Mutating a minibinder against a bacterial DUF3795 domain-containing protein

Target, a DUF3795 domain-containing protein: MEILSRCGFRCDLCPAYNPNIKSFDDKKEVSEKWQKYFGFYLAPEKVGCDGCINNEAPLDTECRVRPCVNEKKLENCAYCEDFGCDKLKSRMNAFEEVISKFADIPERDYRIFLIPFNSKKHLMEIREHP

Starting binder: MEELVEELNRIAFRFLFNSKADLEEMIEELEELRKKIERRVEEGERRRGENEEAFEEMKYVADIQFELIARLRREVEERLAQ

Predicted starting complex, target first:
């Protein structure tokens, strides 16, 4: 089932999404790859996320997109008149910045650990196919 | 140590996801966080005889934090220079 966060992350594709975790080795890999690509540390035993929609304790506690989308009563940013605002733009740019910092990203890493966070692509697909 | 790891994660998320983040303030936050972690390691060293394994686990995580702080500070400084 496709599960899109308010800012366009694909939670259903995310390797930290609880339904996608098959073993502790999966958690170890998320911990290692997130440290490599995103520059923060989440211990393997702490890996596990219930997504953006029905999660009372999201990892990003300072997210400004989720409160904005909820206040406007939108499903996600793809439906917003101010699409591309500063709040959303910073989240869309994060994927591009990570990609730009690494010269050689293995195809598997790109597919599993980076594509889920390509919010611009995911949101634009919605806007083009309403 | 968990709370200090979470503190660094919040700083990293602001850098990654917030185009309006005050980069100079972020450098100060990173330096203060590094000092907090150093003090925690020093306290743990003084008490390591009580539980050597717990100290080793905390030290392992602390060393990761020092590396990530240095990396993030370098990235913040590079963006400031732009």
């Amino acid at each position: 089932m496709e599960i899109l966060s308010r800012c366009g992350f694909r939670c259903d594709l995310c390797p930290a999404y609880n339904p996608n975790i098959k073993s502790f080795d999966d958690k170890k890999e998320v911990s290692e790859k997130w440290q490599k690509y995103f520059g923060f540390y989440l211990a393997p035993e702490k890996v596990g996320c219930d997504g953006c929609i029905n999660n009372e304790a999201p990892l990003d506690t300072e997210c400004r997109v989720r409160p904005c989308v909820n206040e406007k009563k939108l499903e996600n940013c793809a439906y917003c008149e101010d699409f591309g605002c500063d709040k959303l733009k910073s989240r869309m740019n994060a994927f591009e910045e990570v990609i730009s910092k690494f010269a050689d990203i293995p195809e598997r890493d790109y597919r599993i650990f980076l594509i889920p966070f390509n919010s611009k692509k995911h949101l634009m697909e919605i806007r083009e196919h309403p | 140590m968990e709370e200090l790891v979470e503190e660094l994660n919040r700083i990293a998320f602001r850098f990654l996801f917030n185009s309006k983040a005050d980069l100079e303030e972020m450098i100060e936050e990173l330096e203060e966080l590094r000092k907090k972690i150093e003090r925690r390691v020093e306290e743990g060293e003084r008490r390591r005889g009580e539980n050597e394994e717990a100290f080793e686990e905390m030290k392992y995580v602390a060393d990761i934090q020092f590396e990530l702080i240095a990396r993030l500070r370098r990235e913040v400084e590079e963006r400031l220079a732009q």

Every structure and effect described here was computed rather than measured, with outcomes resting on how a predicted interface was rated.

1. Within the binder, Phe13→Tyr + Arg71→Gly greatly decreased predicted affinity relative to the starting design, the first baseline. Tyr13, in helix 1, kept target Phe40 and Asp60 but traded Leu59 for Glu62. Glycine in helix 3 could not supply Arg71's hydrogen bonds to the target backbone at Gln35 and Lys36. Binder Arg14 also lost its salt bridge to target Glu62.

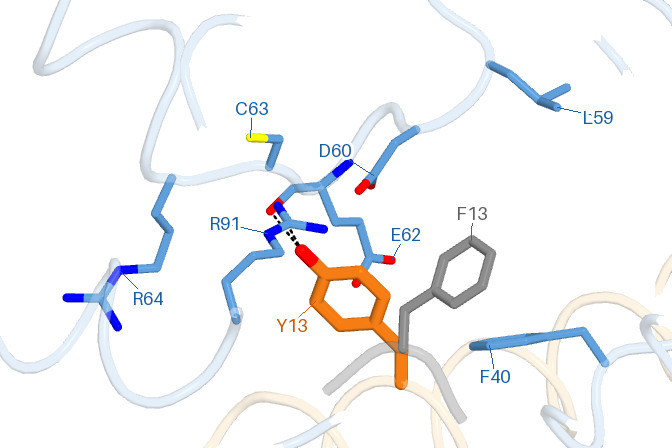
Phe13→Tyr near target Phe40, Leu59, Asp60 and Glu62, with the old side chain gray, the new one orange and target residues blue. The close-ups each come from a single predicted structure, whose polar contacts are dashed; the text counts only contacts that most of the models share.

2. The binder with Glu2→Gln + Phe13→Tyr underperformed the baseline in the prediction. Neutral Gln2 gave up a salt bridge to target Lys46. Tyr13 hydrogen-bonded to target Asp60 and Arg91, but Leu59 and the Arg14 salt bridge were again lost. New polar bonds apparently did not repay these losses.

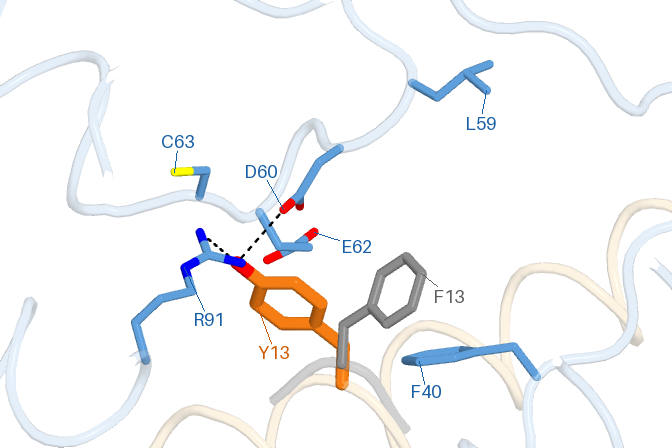
Phe13→Tyr with target Phe40, Leu59, Asp60, Glu62 and Arg91.

3. The binder bearing Arg10→Gly + Arg14→Glu was predicted to bind less well than the baseline. Arg10 had only grazed target Thr61 and Glu62, whereas Arg14 had paired with Glu62. Neither replacement held a contact. Reversing a charge beside an acidic loop probably hurt, and glycine may have loosened helix 1.

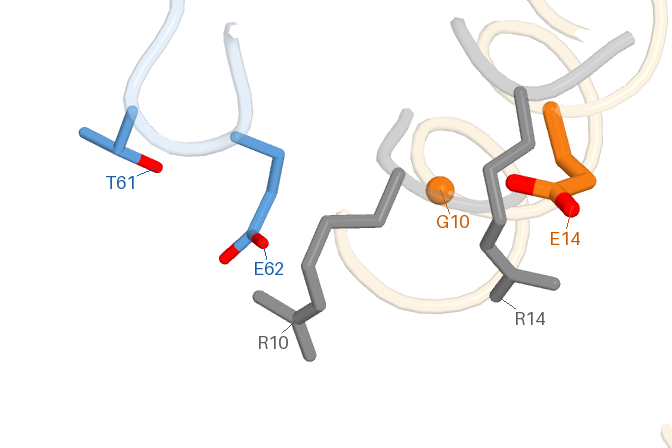
Arg10→Gly and Arg14→Glu beside target Thr61 and Glu62.

4. Relative to the baseline, Phe13→Ala + Leu16→Met + Arg79→Lys weakened the modelled association. Met16 settled against target Ala94, but the small Ala13 no longer reached Phe40, Leu59 or Asp60. Lys79, although still positive, failed to keep arginine's salt bridge to target Glu97.

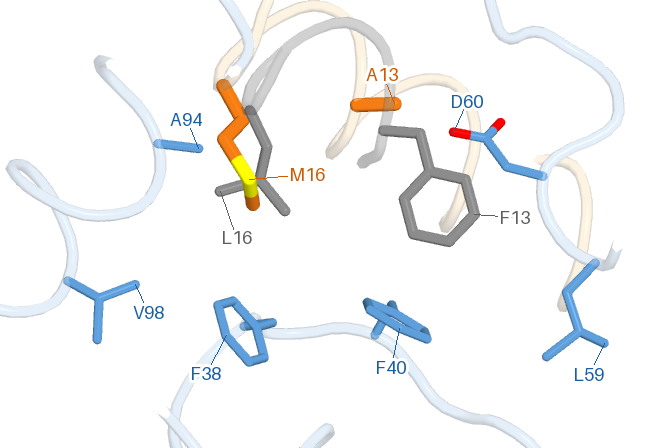
Phe13→Ala and Leu16→Met with target Phe40, Leu59, Asp60 and Ala94.

5. Glu2→Asp + Phe13→Tyr + Leu68→Asp yielded a much looser predicted binder. No reliable binding position emerged, so the new contacts were unknown. Leu68, in helix 3, had nestled among target Gln35, Gly39, Phe40 and Tyr41, a largely nonpolar site where a carboxylate would probably be costly.

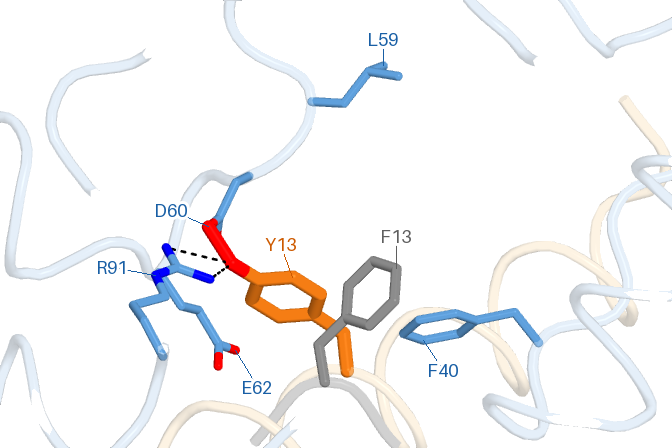
Phe13→Tyr with target Phe40, Leu59, Asp60 and Glu62.

6. With Arg10→Leu + Ala12→Met + Tyr60→Asp, predicted binding weakened sharply, and the binder could not be placed with confidence. The original residues had only brushed the target: Arg10 at Thr61 and Glu62, Ala12 at Gly39 and Phe40, and Tyr60 at Tyr41. Such faint contacts did not explain the drop.

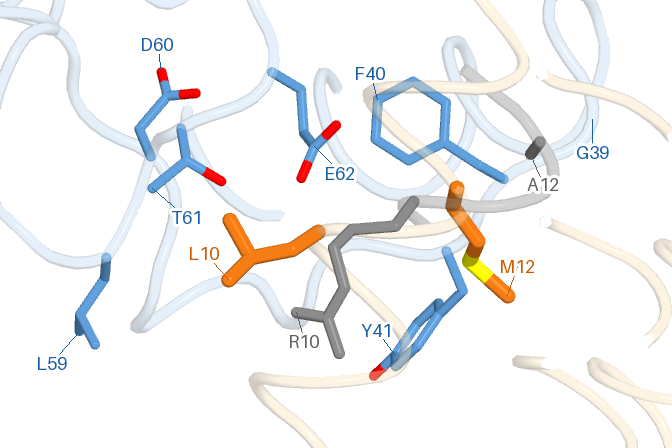
Arg10→Leu and Ala12→Met near target Gly39, Phe40, Thr61 and Glu62.

7. The Leu16→Lys + Leu68→Val + Glu75→Arg change greatly decreased predicted affinity and left the binding mode uncertain. Valine shortened the side chain that had covered target Phe40 and Tyr41. Lys16 may have brought a charge near target Phe38, while Arg75 may have been repelled by target Lys101.

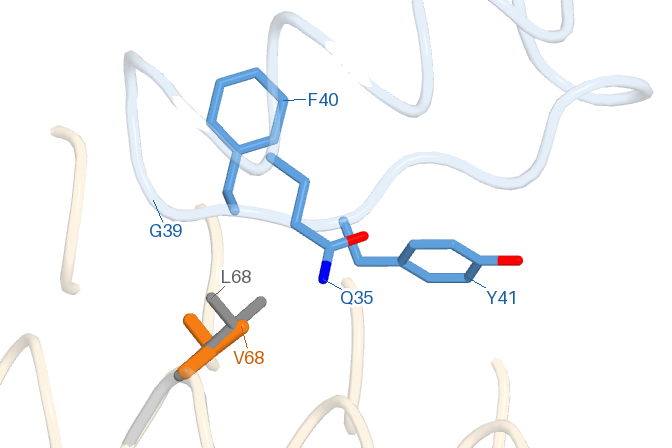
Leu68→Val, laid onto the earlier design's pose, with target Gln35, Gly39, Phe40 and Tyr41.

8. The binder with Arg71→Gly + Glu75→Phe fell far short of the baseline in the prediction, with no dependable arrangement on the target. As in design 1, the side chain bonding to the backbone of target Gln35 and Lys36 was gone. Phe75 also removed a negative charge near target Lys101.

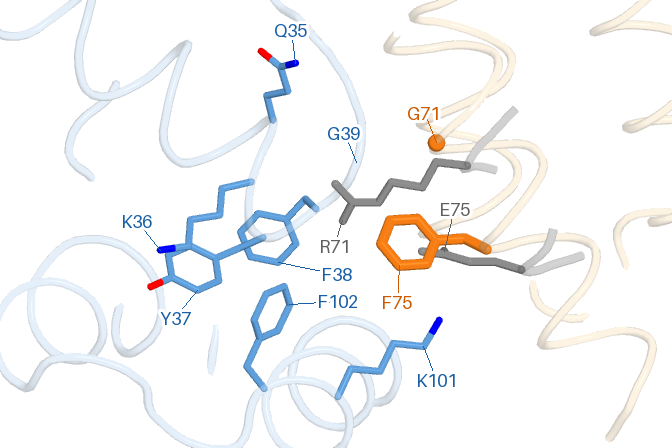
Arg71→Gly and Glu75→Phe with target Gln35, Lys36 and Lys101.

9. The binder bearing Glu2→Asp + Phe13→Tyr + Glu75→Val was predicted to perform much worse than the baseline, and its placement was unresolved. The shorter Asp2 may have struggled to reach target Lys46, and Val75 offered Lys101 no charge. Tyr13 had by now accompanied several losses, though never on its own.

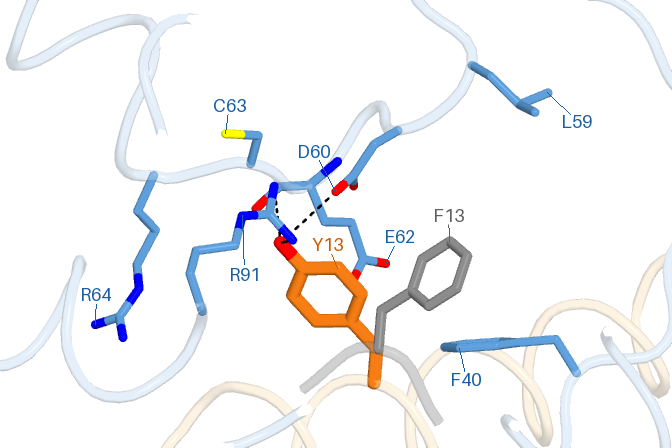
Phe13→Tyr among target Phe40, Leu59, Asp60, Glu62 and Arg64.

10. Relative to the baseline, Leu16→Met + Ser19→Asp strengthened the modelled association, and both mutations were carried forward. Met16 rested against target Phe38, which leucine had only skimmed. In the loop after helix 1, Ser19 had hardly met the target, but Asp19 formed a salt bridge with Arg64 and lay against Asp86 and Lys87. The basic neighbours plausibly offset repulsion from Asp86.

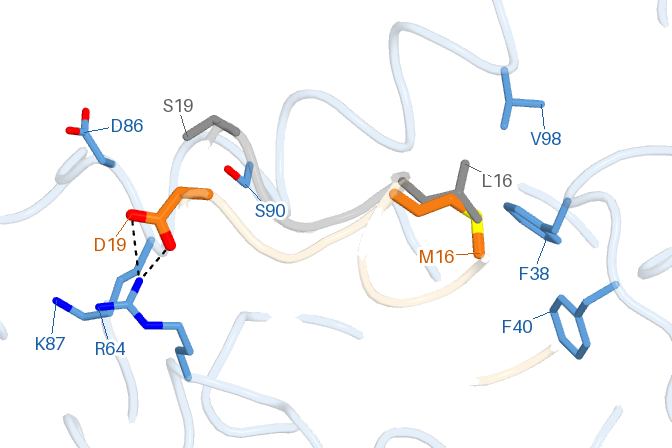
Leu16→Met and Ser19→Asp with target Phe38, Arg64, Asp86 and Lys87.

11. Leu8→His + Phe13→Leu + Glu28→Arg yielded a tighter predicted binder, which became the baseline. His8 reached target Phe40, a contact Leu8 had not made. Leu13 left that ring but retained Leu59 and Asp60, suggesting that this position needed nonpolar bulk more than aromaticity. Position 28, in helix 2, had no stable target contact before or after.

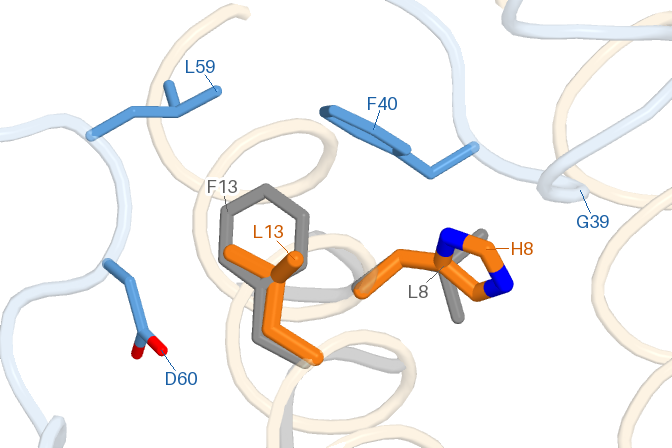
Leu8→His and Phe13→Leu with target Phe40, Leu59 and Asp60.

12. With Leu13→Glu + Leu68→Met + Arg71→Trp, predicted binding weakened greatly, and no trustworthy complex emerged. Glu13 put an acid where leucine had met target Leu59 and Asp60. Met68 altered the shape facing target Phe40 and Tyr41, and tryptophan probably could not reproduce Arg71's backbone hydrogen bonds.

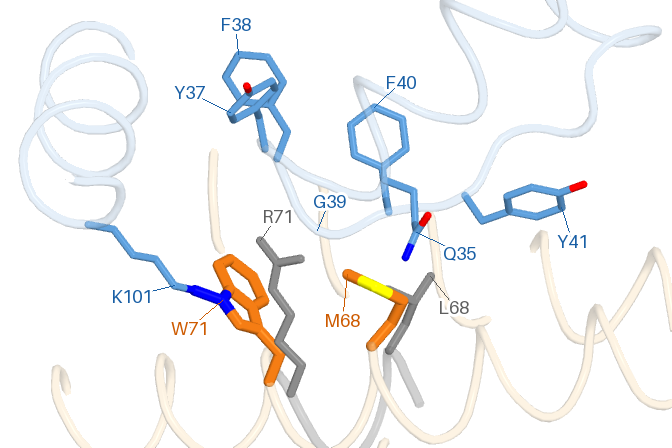
Leu68→Met and Arg71→Trp near target Gln35, Phe40, Tyr41 and Lys101.

13. Within the binder, Asn9→Ala + Met16→Val sharply decreased predicted affinity, leaving the docking uncertain. Asn9 had lain against target Phe40 and hydrogen-bonded to the Tyr41 backbone, a bond alanine's methyl group cannot make. Valine may also have been too short to reach target Phe38.

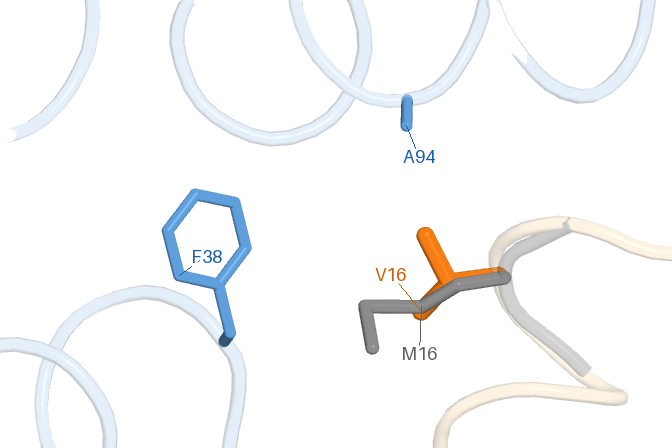
Met16→Val with target Phe38 and Ala94.

14. The binder with His8→Asn + Asp19→Ser + Lys20→Asn was predicted to underperform the baseline by a wide margin. Asn8 lost target Phe40, Ser19 surrendered the salt bridge to Arg64, and Asn20 only grazed Arg64, against which lysine had rested. Contacts gained in designs 10 and 11 thus vanished together.

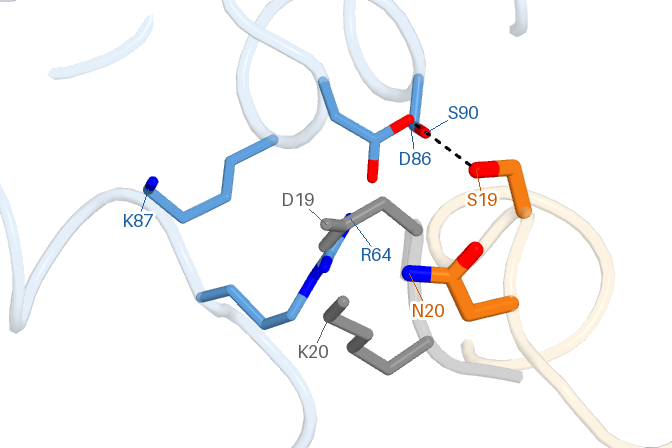
Asp19→Ser and Lys20→Asn with target Arg64, Asp86, Lys87 and Ser90.

15. The binder bearing Glu2→Val + Leu13→Asn + Arg71→Gln performed far below the baseline in the prediction. Val2 lost target Lys46, and polar Asn13 moved from Leu59 and Asp60 to Glu62, whose salt bridge with binder Arg14 broke. Gln71 held no contact despite being able to donate hydrogen bonds, hinting that arginine's reach or charge mattered.

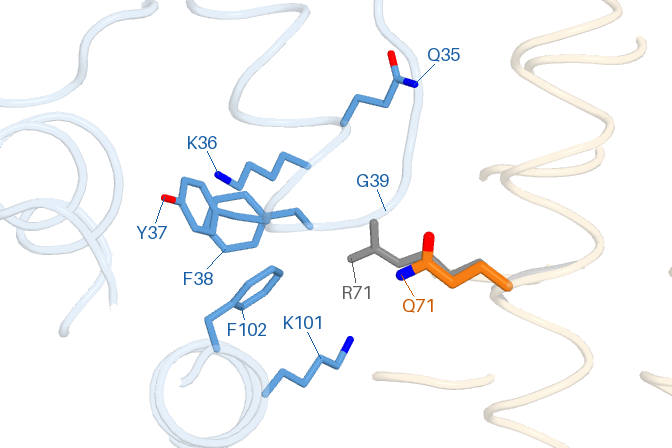
Arg71→Gln near target Gln35, Lys36 and Lys101.

16. Relative to the baseline, Met16→Leu + Phe17→Tyr + Ile37→Leu strengthened the modelled association, and this design became the new baseline. Leu16 kept target Phe38, Tyr17 occupied phenylalanine's place against target Phe9, Arg91 and Ala94, and position 37 stayed out of the interface. These unchanged partners did not explain the gain, but they showed that Met16 was dispensable.

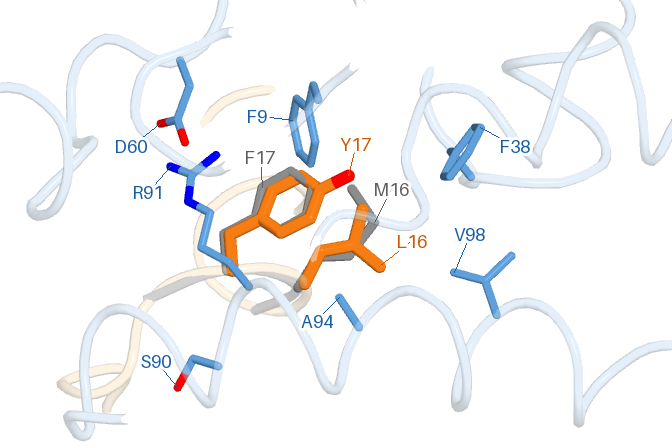
Met16→Leu and Phe17→Tyr with target Phe9, Phe38, Arg91 and Ala94.

17. Tyr17→Phe + Asp19→His yielded a looser predicted binder. Phe17 kept the same target partners as tyrosine. His19 retained a backbone hydrogen bond with target Ser90 but lost Lys87 and the Arg64 salt bridge, while binder Lys20 switched from Arg64 to pair with Asp86. The missing negative charge was the more visible cost, although the hydroxyl's role was not isolated.

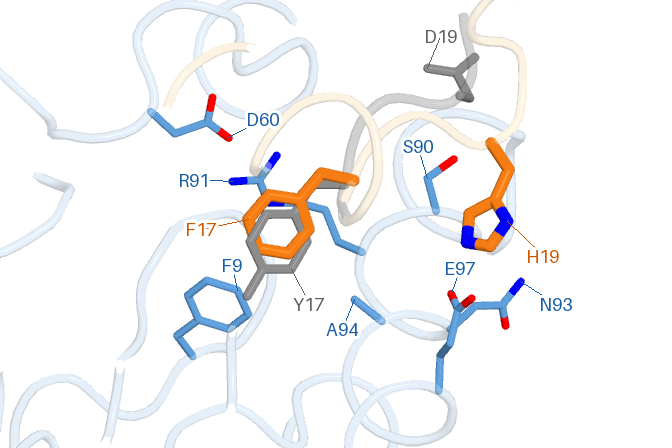
Tyr17→Phe and Asp19→His with target Phe9, Ser90, Arg91 and Ala94.

18. With Ala12→His + Leu13→Ala + Lys20→Val, predicted binding weakened. His12 gained target Phe40 and a hydrogen bond to the Phe38 backbone, but binder His8 and Asn9 lost their hold on Phe40. Ala13 touched only target Glu62, abandoning Phe40, Leu59 and Asp60, and the Arg14 salt bridge broke. Val20 no longer reached target Arg64.

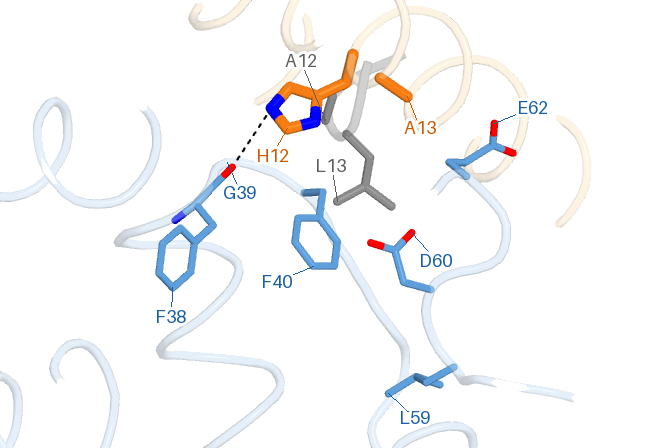
Ala12→His and Leu13→Ala with target Phe38, Phe40, Leu59, Asp60 and Glu62.

19. The Leu13→Lys + Asn18→Thr + Arg71→Ser change greatly decreased predicted affinity. Lys13 only skimmed target Phe40 and Asp60, Thr18 remained peripheral, and Ser71 lost the backbone bonds to Gln35 and Lys36. Binder Arg10 took over from Arg14 at target Glu62, while His8 and Leu16 slipped off the target's Phe40 and Phe38.

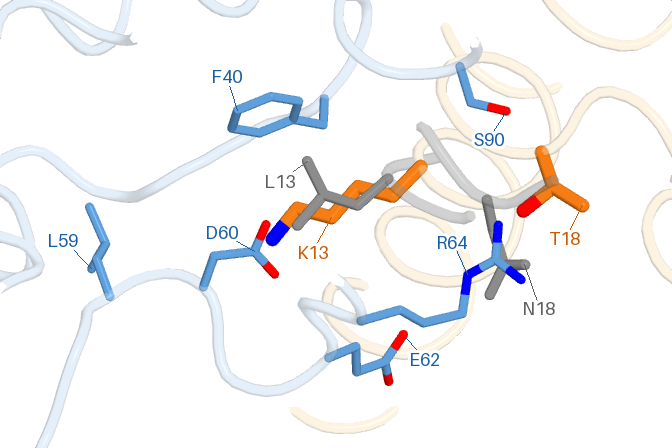
Leu13→Lys and Asn18→Thr near target Phe40, Asp60, Glu62 and Ser90.

Design 16 was the best overall, with a confidently modelled interface and far better predicted binding than the start. It carried Leu8→His + Phe13→Leu + Phe17→Tyr + Ser19→Asp + Glu28→Arg + Ile37→Leu.

Final binder: MEELVEEHNRIALRFLYNDKADLEEMIRELEELRKKLERRVEEGERRRGENEEAFEEMKYVADIQFELIARLRREVEERLAQ

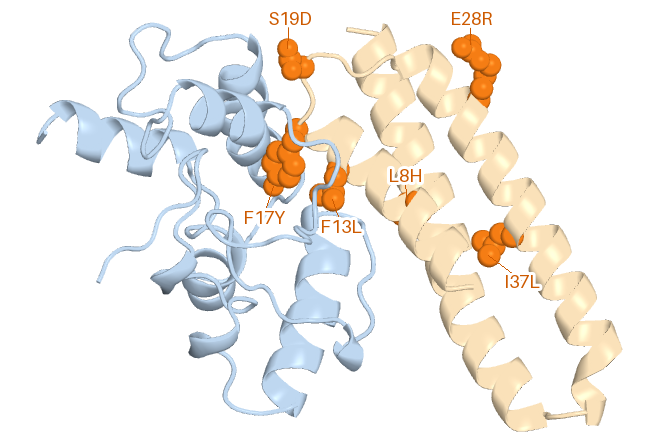
The whole final complex, with the target pale blue, the binder pale orange and side chains that differ from the start as orange spheres.

Because mutations always came in groups, the preferences at single positions were inferences. The predictions favored close packing around the target's aromatic stretch: binder Leu16 on Phe38, His8 and Asn9 on Phe40, Val61 and Ile64 on Tyr41, and Leu68 across Phe40 and Tyr41. Binder position 13 suited leucine or phenylalanine against target Leu59 and Asp60, and an aromatic ring at 17 covered target Phe9, Arg91 and Ala94.

Around this core, the predictions favored hydrogen bonds to the target backbone, from Asn9 to Tyr41 and from Arg71 to Gln35 and Lys36. They also favored complementary charges: binder Glu2, Asp19 and Glu75 facing target Lys46, Arg64 and Lys101, and binder Arg14 and Arg79 facing target Glu62 and Glu97.

The changes to avoid, by these predictions, were small, polar or charged residues at binder position 13 (tyrosine included), valine or lysine at 16, loss of the acid at 19, and replacement of Leu68 or Arg71, which came with a large computed drop every time it was tried.